# Tuning an antibody against a jacalin-type lectin domain

Our starting design was an antibody Fv, modelled against a jacalin-type lectin domain-containing protein from an unclassified Acidobacteriota bacterium.

Target: MQAQHHVPAATILSNWSDDPWTNGVQVDRMEDMEKLVVRTWNSIYEITIIEGRSGEILVRGGQFFPELTPARLTGATIGGCFCKMRGIYTGFRMEINANGQRTVTTPVRSIGILA

Starting design: VH: QVQLQESGPGLVKPSETLSLTCTVSGGSISSEDVSWGWIRQPPGKGLEWIGSIHSDEYTYYNPSLKSRVTISVDTSKNQFSLKMNSMTAADTAVYYCARREFILSSSPSGFSVPSIDYWGQGTLVTVSS VL: QSALTQPPSVSGAPGQRVAISCTGSSANIGPGNPVHWYQQLPRTAPKLLIYGASNRPSGVPDRFSGSQSGTSASLVITGLQPEDEADYFCQSIDFVAELQVFGTGTKVTVL

In silico complex, binder last:
């Protein structure tokens, strides 16, 4: 596996837990230019908040975003259900729209914030 | 008021492909806040979710059915459809099309689980030789 | 197949209270994963009855109420009426299986 991306140090906000349904963040309540490091089962994503209410972000990571990419975070989804608009929650998948295409990640394992 | 109507054959031979269409009226299939799904109910038994689709054609399928199911959407006709290959007697059921709407919570967490707010009347599909 | 367990049937006389349980696991019922309830009258499609564990849509009588604790949910009908004779299904999302699951269904009979 090609692991060439530097993963910044981050303060952990949420980890995979026995209660994944409530562990997460709402990007619509974050400030512009705040940064998240989101680990999924398969990948690590770096997310910069551009406009949290609209879900505008910059994202890099995983197979889907090899380069820093403007995108819209739709929210958290699982089971064919879009469960939380503008949310990133452990145990749920991230749903991201970029370049007119919807991307759904593997489940989120941990969420950290960069200072 | 949104209405959903299933159409398609009521009888399918074993090993053949089921093809159903759901026509949406009284609302737009292109709404961003909903998804469109198929659910089935064998006679006298419980409900089973088959899969769902968004108007941008992104699909999500029940893993146990995924290998033989295709759900598609035609926004110009305000319709979505189900194709299920390799039908067997175990697939005999009433098939419902459905809409799921996300109910936004005003709570600080904002967490909500979408519910199925509109169901079609259902169409019985019998698999028989 | 359903992953949520309900009693096959319950019965009561008009005016009585009946309760329907919906039993799951930590994978499908919990504080952030509320259960929905559907009523299915004979030979009709299901109809949303309770969403988010305890909320009634417009048009649903206040004799229907829902609650949830731990990995279980309950639907209570007070003041049971003949028109409440139907099948009732709970529904949630199974986090591990990553699919929507329904309960096994409960037939309510009004004596």
């Amino acid at each position: 596996m090609q692991a060439q991306h530097h993963v910044p140090a981050a303060t952990i906000l949420s980890n995979w837990s026995d209660d994944p349904w409530t562990n997460g963040v709402q990007v619509d309540r974050m400030e512009d230019m705040e940064k998240l490091v989101v680990r999924t089962w398969n990948s690590i994503y770096e997310i910069t908040i551009i406009e949290g209410r609209s879900g505008e972000i910059l994202v890099r990571g995983g197979q889907f975003f090899p380069e820093l990419t403007p995108a819209r975070l739709t929210g958290a989804t699982i089971g064919g259900c879009f469960c939380k608009m503008r949310g990133i929650y452990t145990g749920f998948r991230m749903e991201i729209n970029a370049n007119g295409q919807r991307t759904v990640t593997t489940p989120v394992r941990s969420i950290g914030i960069l200072a | 008021q949104v209405q959903l109507q299933e159409s398609g054959p009521g009888l399918v031979k074993p090993s053949e492909t089921l093809s159903l269409t759901c026509t949406v009226s009284g609302g737009s299939i292109s709404s961003e806040d909903v998804s469109w799904g198929w659910i089935r109910q064998p006679p006298g038994k419980g409900l089973e979710w088959i899969g769902s689709i968004h108007s941008d054609e992104y699909t999500y399928y029940n893993p146990s059915l995924k290998s033989r199911v295709t759900i598609s959407v035609d926004t110009s006709k305000n319709q979505f459809s189900l194709k299920m290959n390799s039908m067997t007697a175990a697939d005999t059921a009433v098939y419902y099309c459905a809409r799921r709407e996300f109910i936004l919570s005003s709570s600080p967490s904002g967490f909500s689980v979408p519910s199925i707010d509109y169901w079609g009347q259902g169409t019985l599909v019998t698999v028989s030789s | 197949q359903s992953a949520l367990t309900q009693p096959p049937s319950v019965s009561g006389a008009p005016g009585q209270r009946v309760a329907i349980s919906c039993t799951g696991s930590s994978a499908n019922i919990g504080p952030g994963n509320p259960v929905h309830w559907y009523q299915q009258l004979p030979r009709t499609a299901p109809k949303l009855l309770i969403y988010g564990a305890s909320n009634r849509p417009s048009g649903v009588p206040d004799r229907f109420s829902g609650s949830q604790s731990g990995t279980s949910a309950s639907l209570v009908i007070t003041g049971l009426q003949p028109e409440d004779e139907a099948d009732y299904f709970c529904q949630s999302i199974d986090f591990v299986a990553e699919l929507q699951v329904f309960g096994t269904g409960t037939k309510v009979t009004v004596l």

Every structure and every change in binding here came from computer prediction, with nothing measured at the bench. HC and LC mark the antibody's heavy and light chains, each numbered sequentially, and residues without a chain label belong to the target.

The antibody sat across the target's stretch from I78 to M85. HC CDR-H3 lay along C81 to M85, while CDR-H2 reached R102 and V104. On the light chain, CDR-L3 covered P20, W21 and I78 and formed a salt bridge with R93.

## 1. HC G110I + LC F95V

HC G110I + LC F95V was expected to weaken the complex, and gave no reliable pose. LC F95, in CDR-L3, had rested on P20, W21 and I78, a surface that valine may be too short to cover. The bulk added at HC 110 in CDR-H3 could also have mattered.

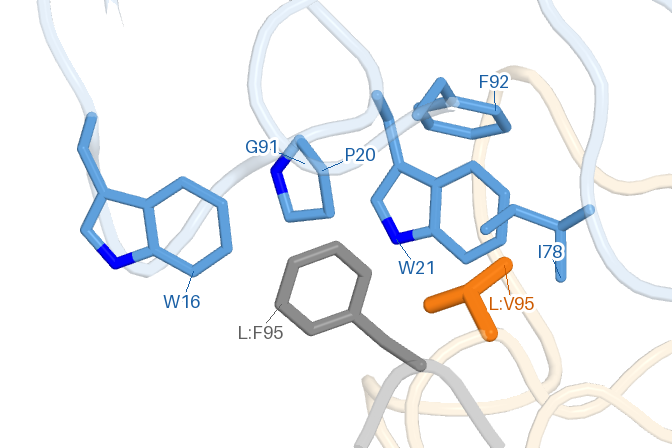
LC F95V beside W21, I78 and F92, with the old side chain gray, the new one orange and target residues blue. Each close-up shows one of several predicted models, with close polar atoms joined by dashes; the description keeps to bonds found in a majority of the models.

## 2. HC S109E + F111V + S112K + LC L99A

Against the running best, this combination likely won on binding by a wide margin, and we carried it forward. In CDR-H3, HC K112 lay against M85, plausibly using lysine's long hydrocarbon stem, and HC G110 gained a backbone hydrogen bond with M85. HC E109 gave up serine's backbone bond to Y89, while HC V111 and LC A99 only grazed the target. No single mutation could take the credit.

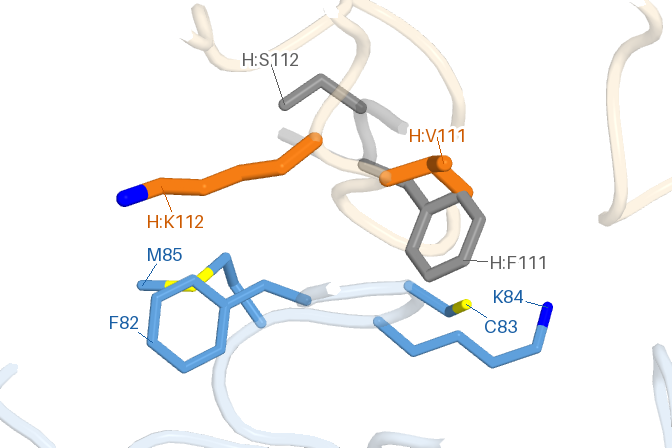
HC S112K and F111V near F82 to M85, with the old binder laid onto the new pose.

## 3. HC Y58W + P108I + G110S + LC A99G

This variant's predicted affinity decreased. In CDR-H2, HC Y58 had touched both R102 and V104, but tryptophan held only V104. HC I108 lost proline's backbone bond to R29, and LC G99 made no lasting contact. HC S110 kept the bond with M85.

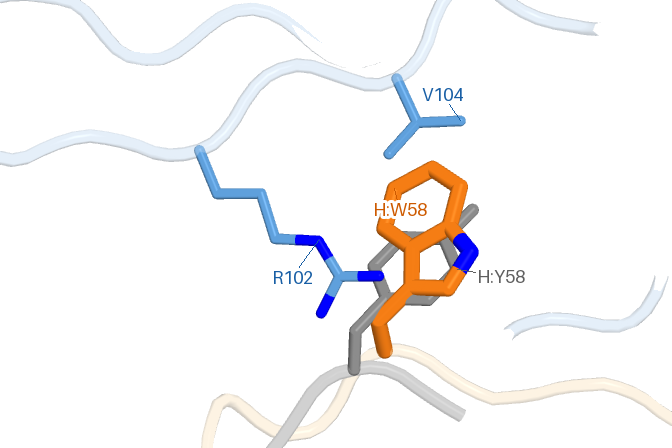
HC Y58W near R102 and V104, with the old binder laid onto the new pose.

## 4. HC D56Q + E109D + K112Y + LC F95N

As a result of these mutations, much predicted affinity was lost, and no dependable pose emerged. Glutamine removed the charge that paired HC D56 with R102, and asparagine put a small polar group where LC F95 had met a hydrophobic patch. Either could have hurt, as could the CDR-H3 changes.

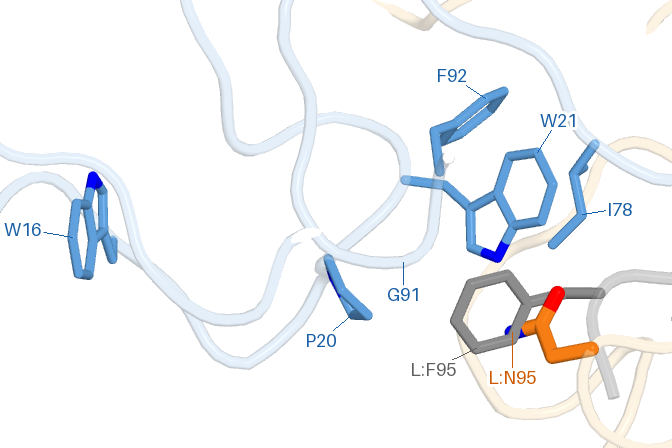
LC F95N beside W16, P20, W21 and I78.

## 5. HC E32R + G110D

With HC E32R + G110D applied, binding was presumably reduced. HC 32, in CDR-H1, made no stable contact with either side chain. HC D110 lost glycine's backbone bond with M85 and found no other partner, while HC P108 let go of R29.

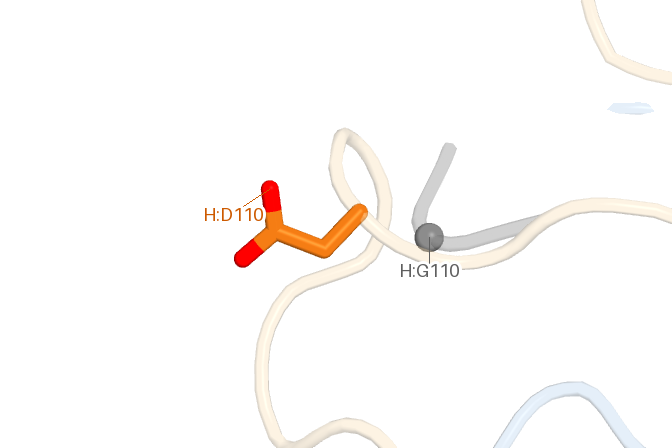
HC G110D with the old binder laid onto the new pose, and no target residue near enough to draw.

## 6. HC Y58H + LC A27F + N28G

Relative to the running best, this set made the modelled interaction far weaker. The smaller HC H58 only brushed R102 and left V104. In CDR-L1, LC F27 reached P20 and LC G28 lost a faint contact with W21. HC Y60 also lost a hydrogen bond to E95.

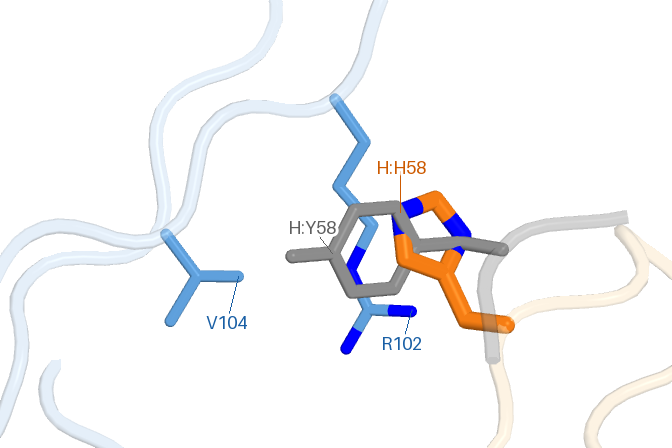
HC Y58H beside R102 and V104.

## 7. HC E32R + LC I93V

This pair was expected to weaken the complex greatly. HC R32 again stayed clear of the target. In CDR-L3, shortening LC I93 moved its contact from I78 to F82, and nearby LC Q100 lost its hold on G79 and C81. Other contacts appeared, so the size of the drop was hard to explain.

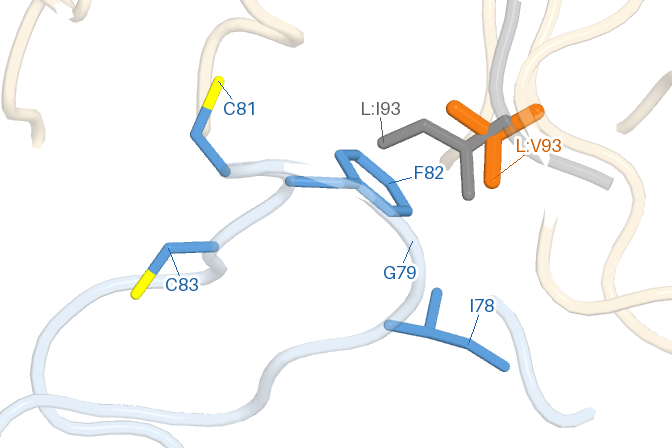
LC I93V among I78, C81 and F82.

## 8. HC Y58L + G110D

Against the running best, HC Y58L + G110D likely lost on binding. This time HC D110 kept the bond with M85 and added a salt bridge with R86. But HC L58 missed V104, and HC Y60 lost its hydrogen bonds to E95 and R102. The CDR-H2 losses may have outweighed the new charge pair.

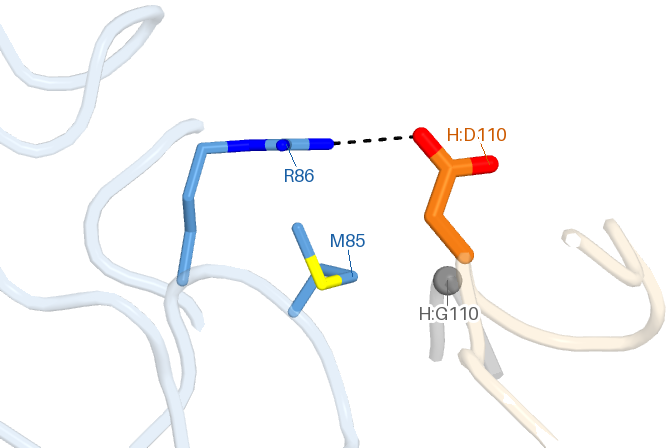
HC G110D beside M85 and R86.

## 9. HC Y60M + LC F95L

This variant's computed affinity fell sharply, leaving no trustworthy pose. Methionine lacked the hydroxyl that let HC Y60 bond to E95 and R102, and leucine lacked the broad ring of LC F95. We could not separate the two effects.

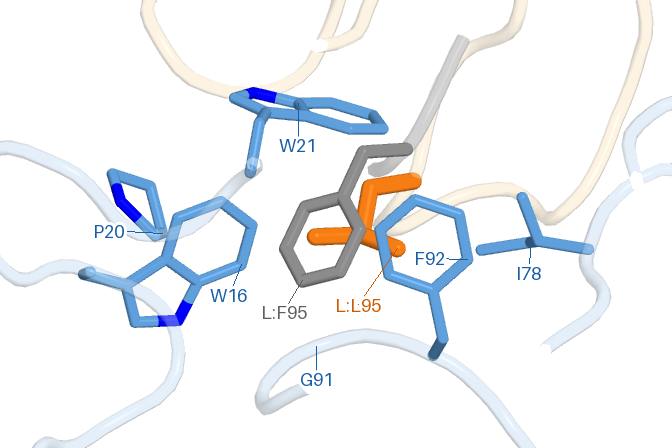
LC F95L beside W16, P20, W21 and I78.

## 10. HC D56N + LC N28G + G32D

With these mutations, a great deal of predicted affinity was lost, and the pose was uncertain. Asparagine resembles aspartate in shape but cannot form the salt bridge with R102, which again suggested a role for charge at HC 56. The CDR-L1 residues had only skimmed the target, though changing glycines can reshape a loop.

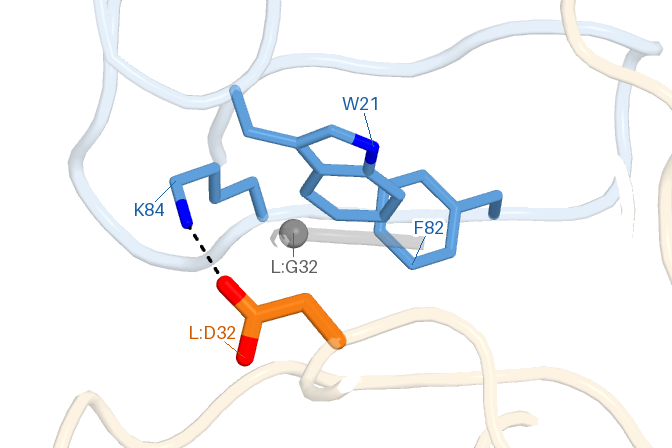
LC G32D near W21, F82 and K84.

## 11. HC K112V + LC G32W + E98Q

With this trio applied, binding was presumably reduced. LC W32 settled against W21, and LC Q98 traded the salt bridge with R93 for hydrogen bonds to R93 and G91. The short HC V112 no longer reached M85. The pose shifted, and CDR-H3 lost backbone bonds to R29 and M85.

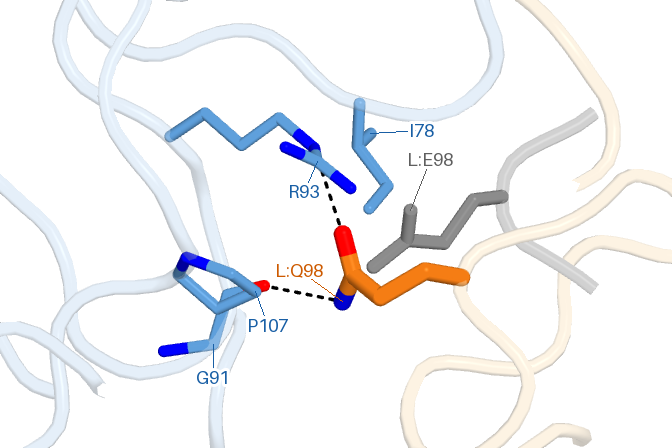
LC E98Q near I78, G91, R93 and P107.

## 12. HC L104I + P114A + LC I93V

Relative to the running best, these mutations made the modelled interaction stronger, and we kept them. HC P114 had by now drifted from the target. Alanine, which has the backbone NH that proline lacks, formed a backbone hydrogen bond with C81. HC I104 stayed on M85, and LC V93 nestled against I78, C81 and F82. Given design 7, the valine's value seemed to depend on its neighbours.

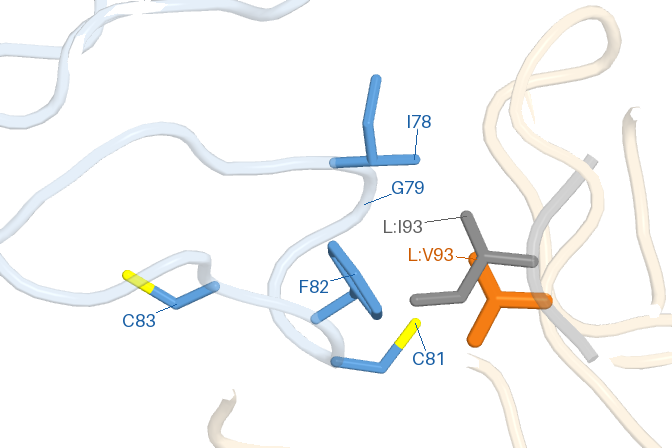
LC I93V among I78, C81 and F82.

## 13. HC E32R + G110D

On this background, HC E32R + G110D was expected to strengthen the complex, and it became the running best. HC D110 held M85 and paired with R86, while HC E109 leaned on W21 and Q26. HC R32 still had no steady partner. The same pair had lost in design 5, so perhaps the mutations of design 12 helped position the aspartate.

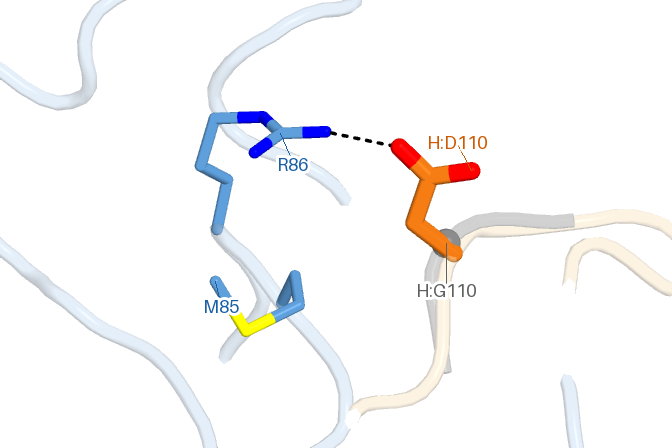
HC G110D beside M85 and R86.

## 14. HC F102Q + E109W + LC G32L + V96L

Against the running best, this combination likely lost heavily on binding. Polar HC Q102 abandoned G80 and C81, where the phenylalanine ring had rested. HC W109 touched P20 but gave up glutamate's salt bridge with R29. LC L32 gained W21 and F82, while LC L96 left W16.

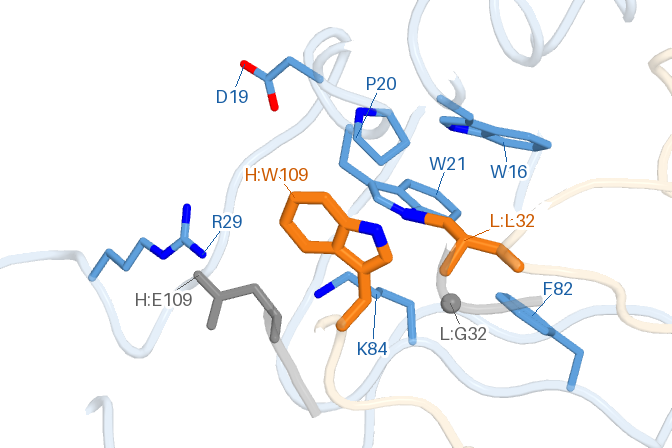
HC E109W and LC G32L near P20, W21, R29 and F82.

## 15. HC Y60K + R100L + D110G + LC F95I

This variant's predicted affinity decreased. HC K60 lost tyrosine's hydrogen bonds and put a positive charge near R93, probably an unwelcome one. HC L100 lost the bond to G80, and HC G110 surrendered the R86 salt bridge. LC I95 still found hydrophobic partners but left W16 and F82.

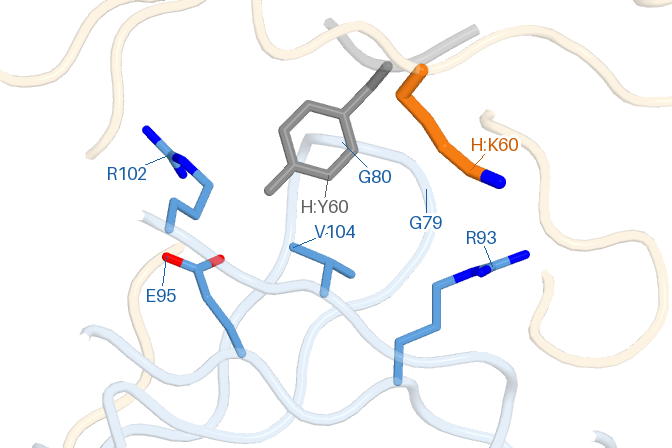
HC Y60K near G79, G80, R93, E95 and R102.

## 16. LC P31K + V96A

As a result of LC P31K + V96A, predicted affinity was gained, and we adopted both. In CDR-L1, proline had merely grazed P20. Lysine lay along W21, formed a salt bridge with D19 and hydrogen bonded to T22, suiting a loop both aromatic and acidic. LC A96 moved from W16 to W21, and HC Y60 lost its bond to E95.

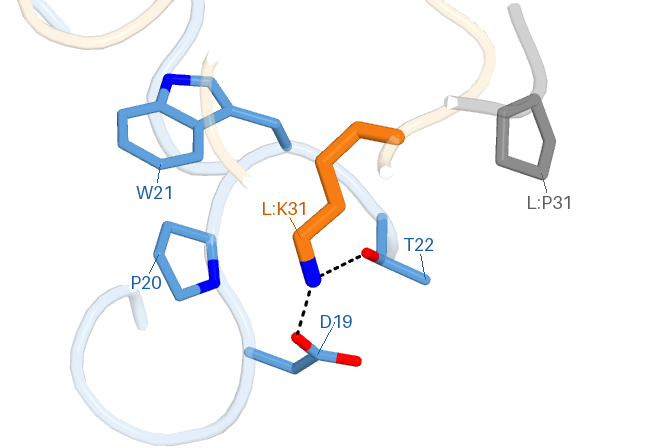
LC P31K near D19, W21 and T22, with the old binder laid onto the new pose.

## 17. HC A114F + LC F95Y

With HC A114F + LC F95Y applied, binding was presumably reduced. Both residues kept their partners, but HC F102 slipped off G80 and C81. The larger HC F114 may have crowded it, or the added hydroxyl at LC 95 may have suited its hydrophobic surroundings poorly.

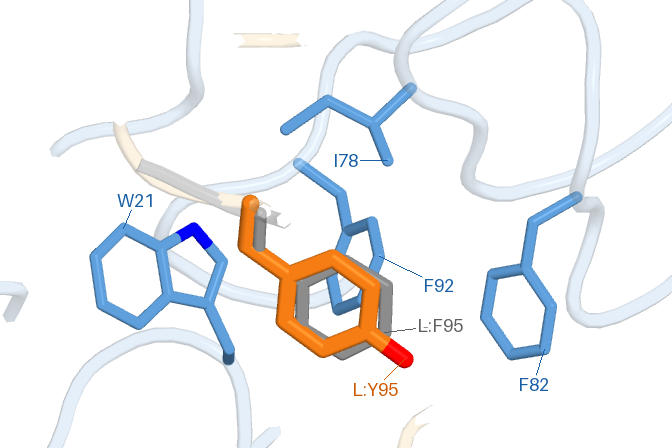
LC F95Y among W21, I78, F82 and F92.

## What the target asked for

Design 16 was the best overall, with a confidently modelled interface and far stronger predicted binding than the start. It combined the mutations of designs 2, 12, 13 and 16.

Final design: VH: QVQLQESGPGLVKPSETLSLTCTVSGGSISSRDVSWGWIRQPPGKGLEWIGSIHSDEYTYYNPSLKSRVTISVDTSKNQFSLKMNSMTAADTAVYYCARREFIISSSPEDVKVASIDYWGQGTLVTVSS VL: QSALTQPPSVSGAPGQRVAISCTGSSANIGKGNPVHWYQQLPRTAPKLLIYGASNRPSGVPDRFSGSQSGTSASLVITGLQPEDEADYFCQSVDFAAEAQVFGTGTKVTVL

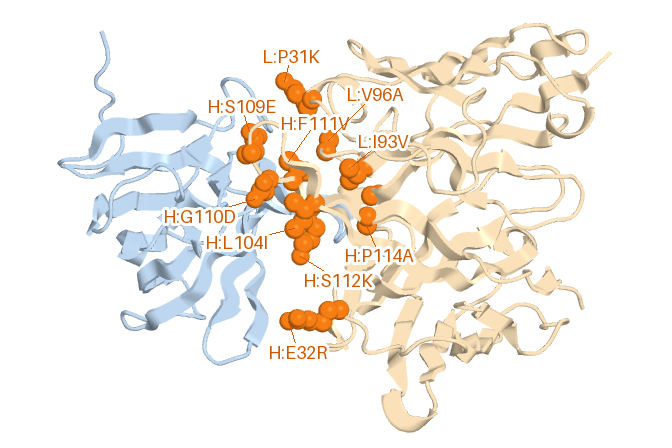
The final complex, with the target pale blue, the binder pale orange and side chains that differ from the start as orange spheres.

The predictions favored a CDR-H3 whose backbone paired with C81, C83 and M85, with a small non-proline residue at HC 114 and a long lysine at HC 112. They favored hydrophobic cover, with HC F102 over G80 and C81, LC V93 on C81 and F82, and LC F95 among W21, I78, F82 and F92. Tyrosines suited HC 58, against R102 and V104, and HC 60, against G79 and G80. Around this core they favored complementary charges: HC D56 with R102, HC D110 with R86, LC E98 with R93 and LC K31 with D19.

Designs that neutralized HC D56 or replaced HC Y58, HC Y60 or LC F95 were always predicted to bind worse, so those changes looked best avoided. Since mutations always came in groups, each preference remained an inference, and HC D110 and LC V93 were favored only in certain company.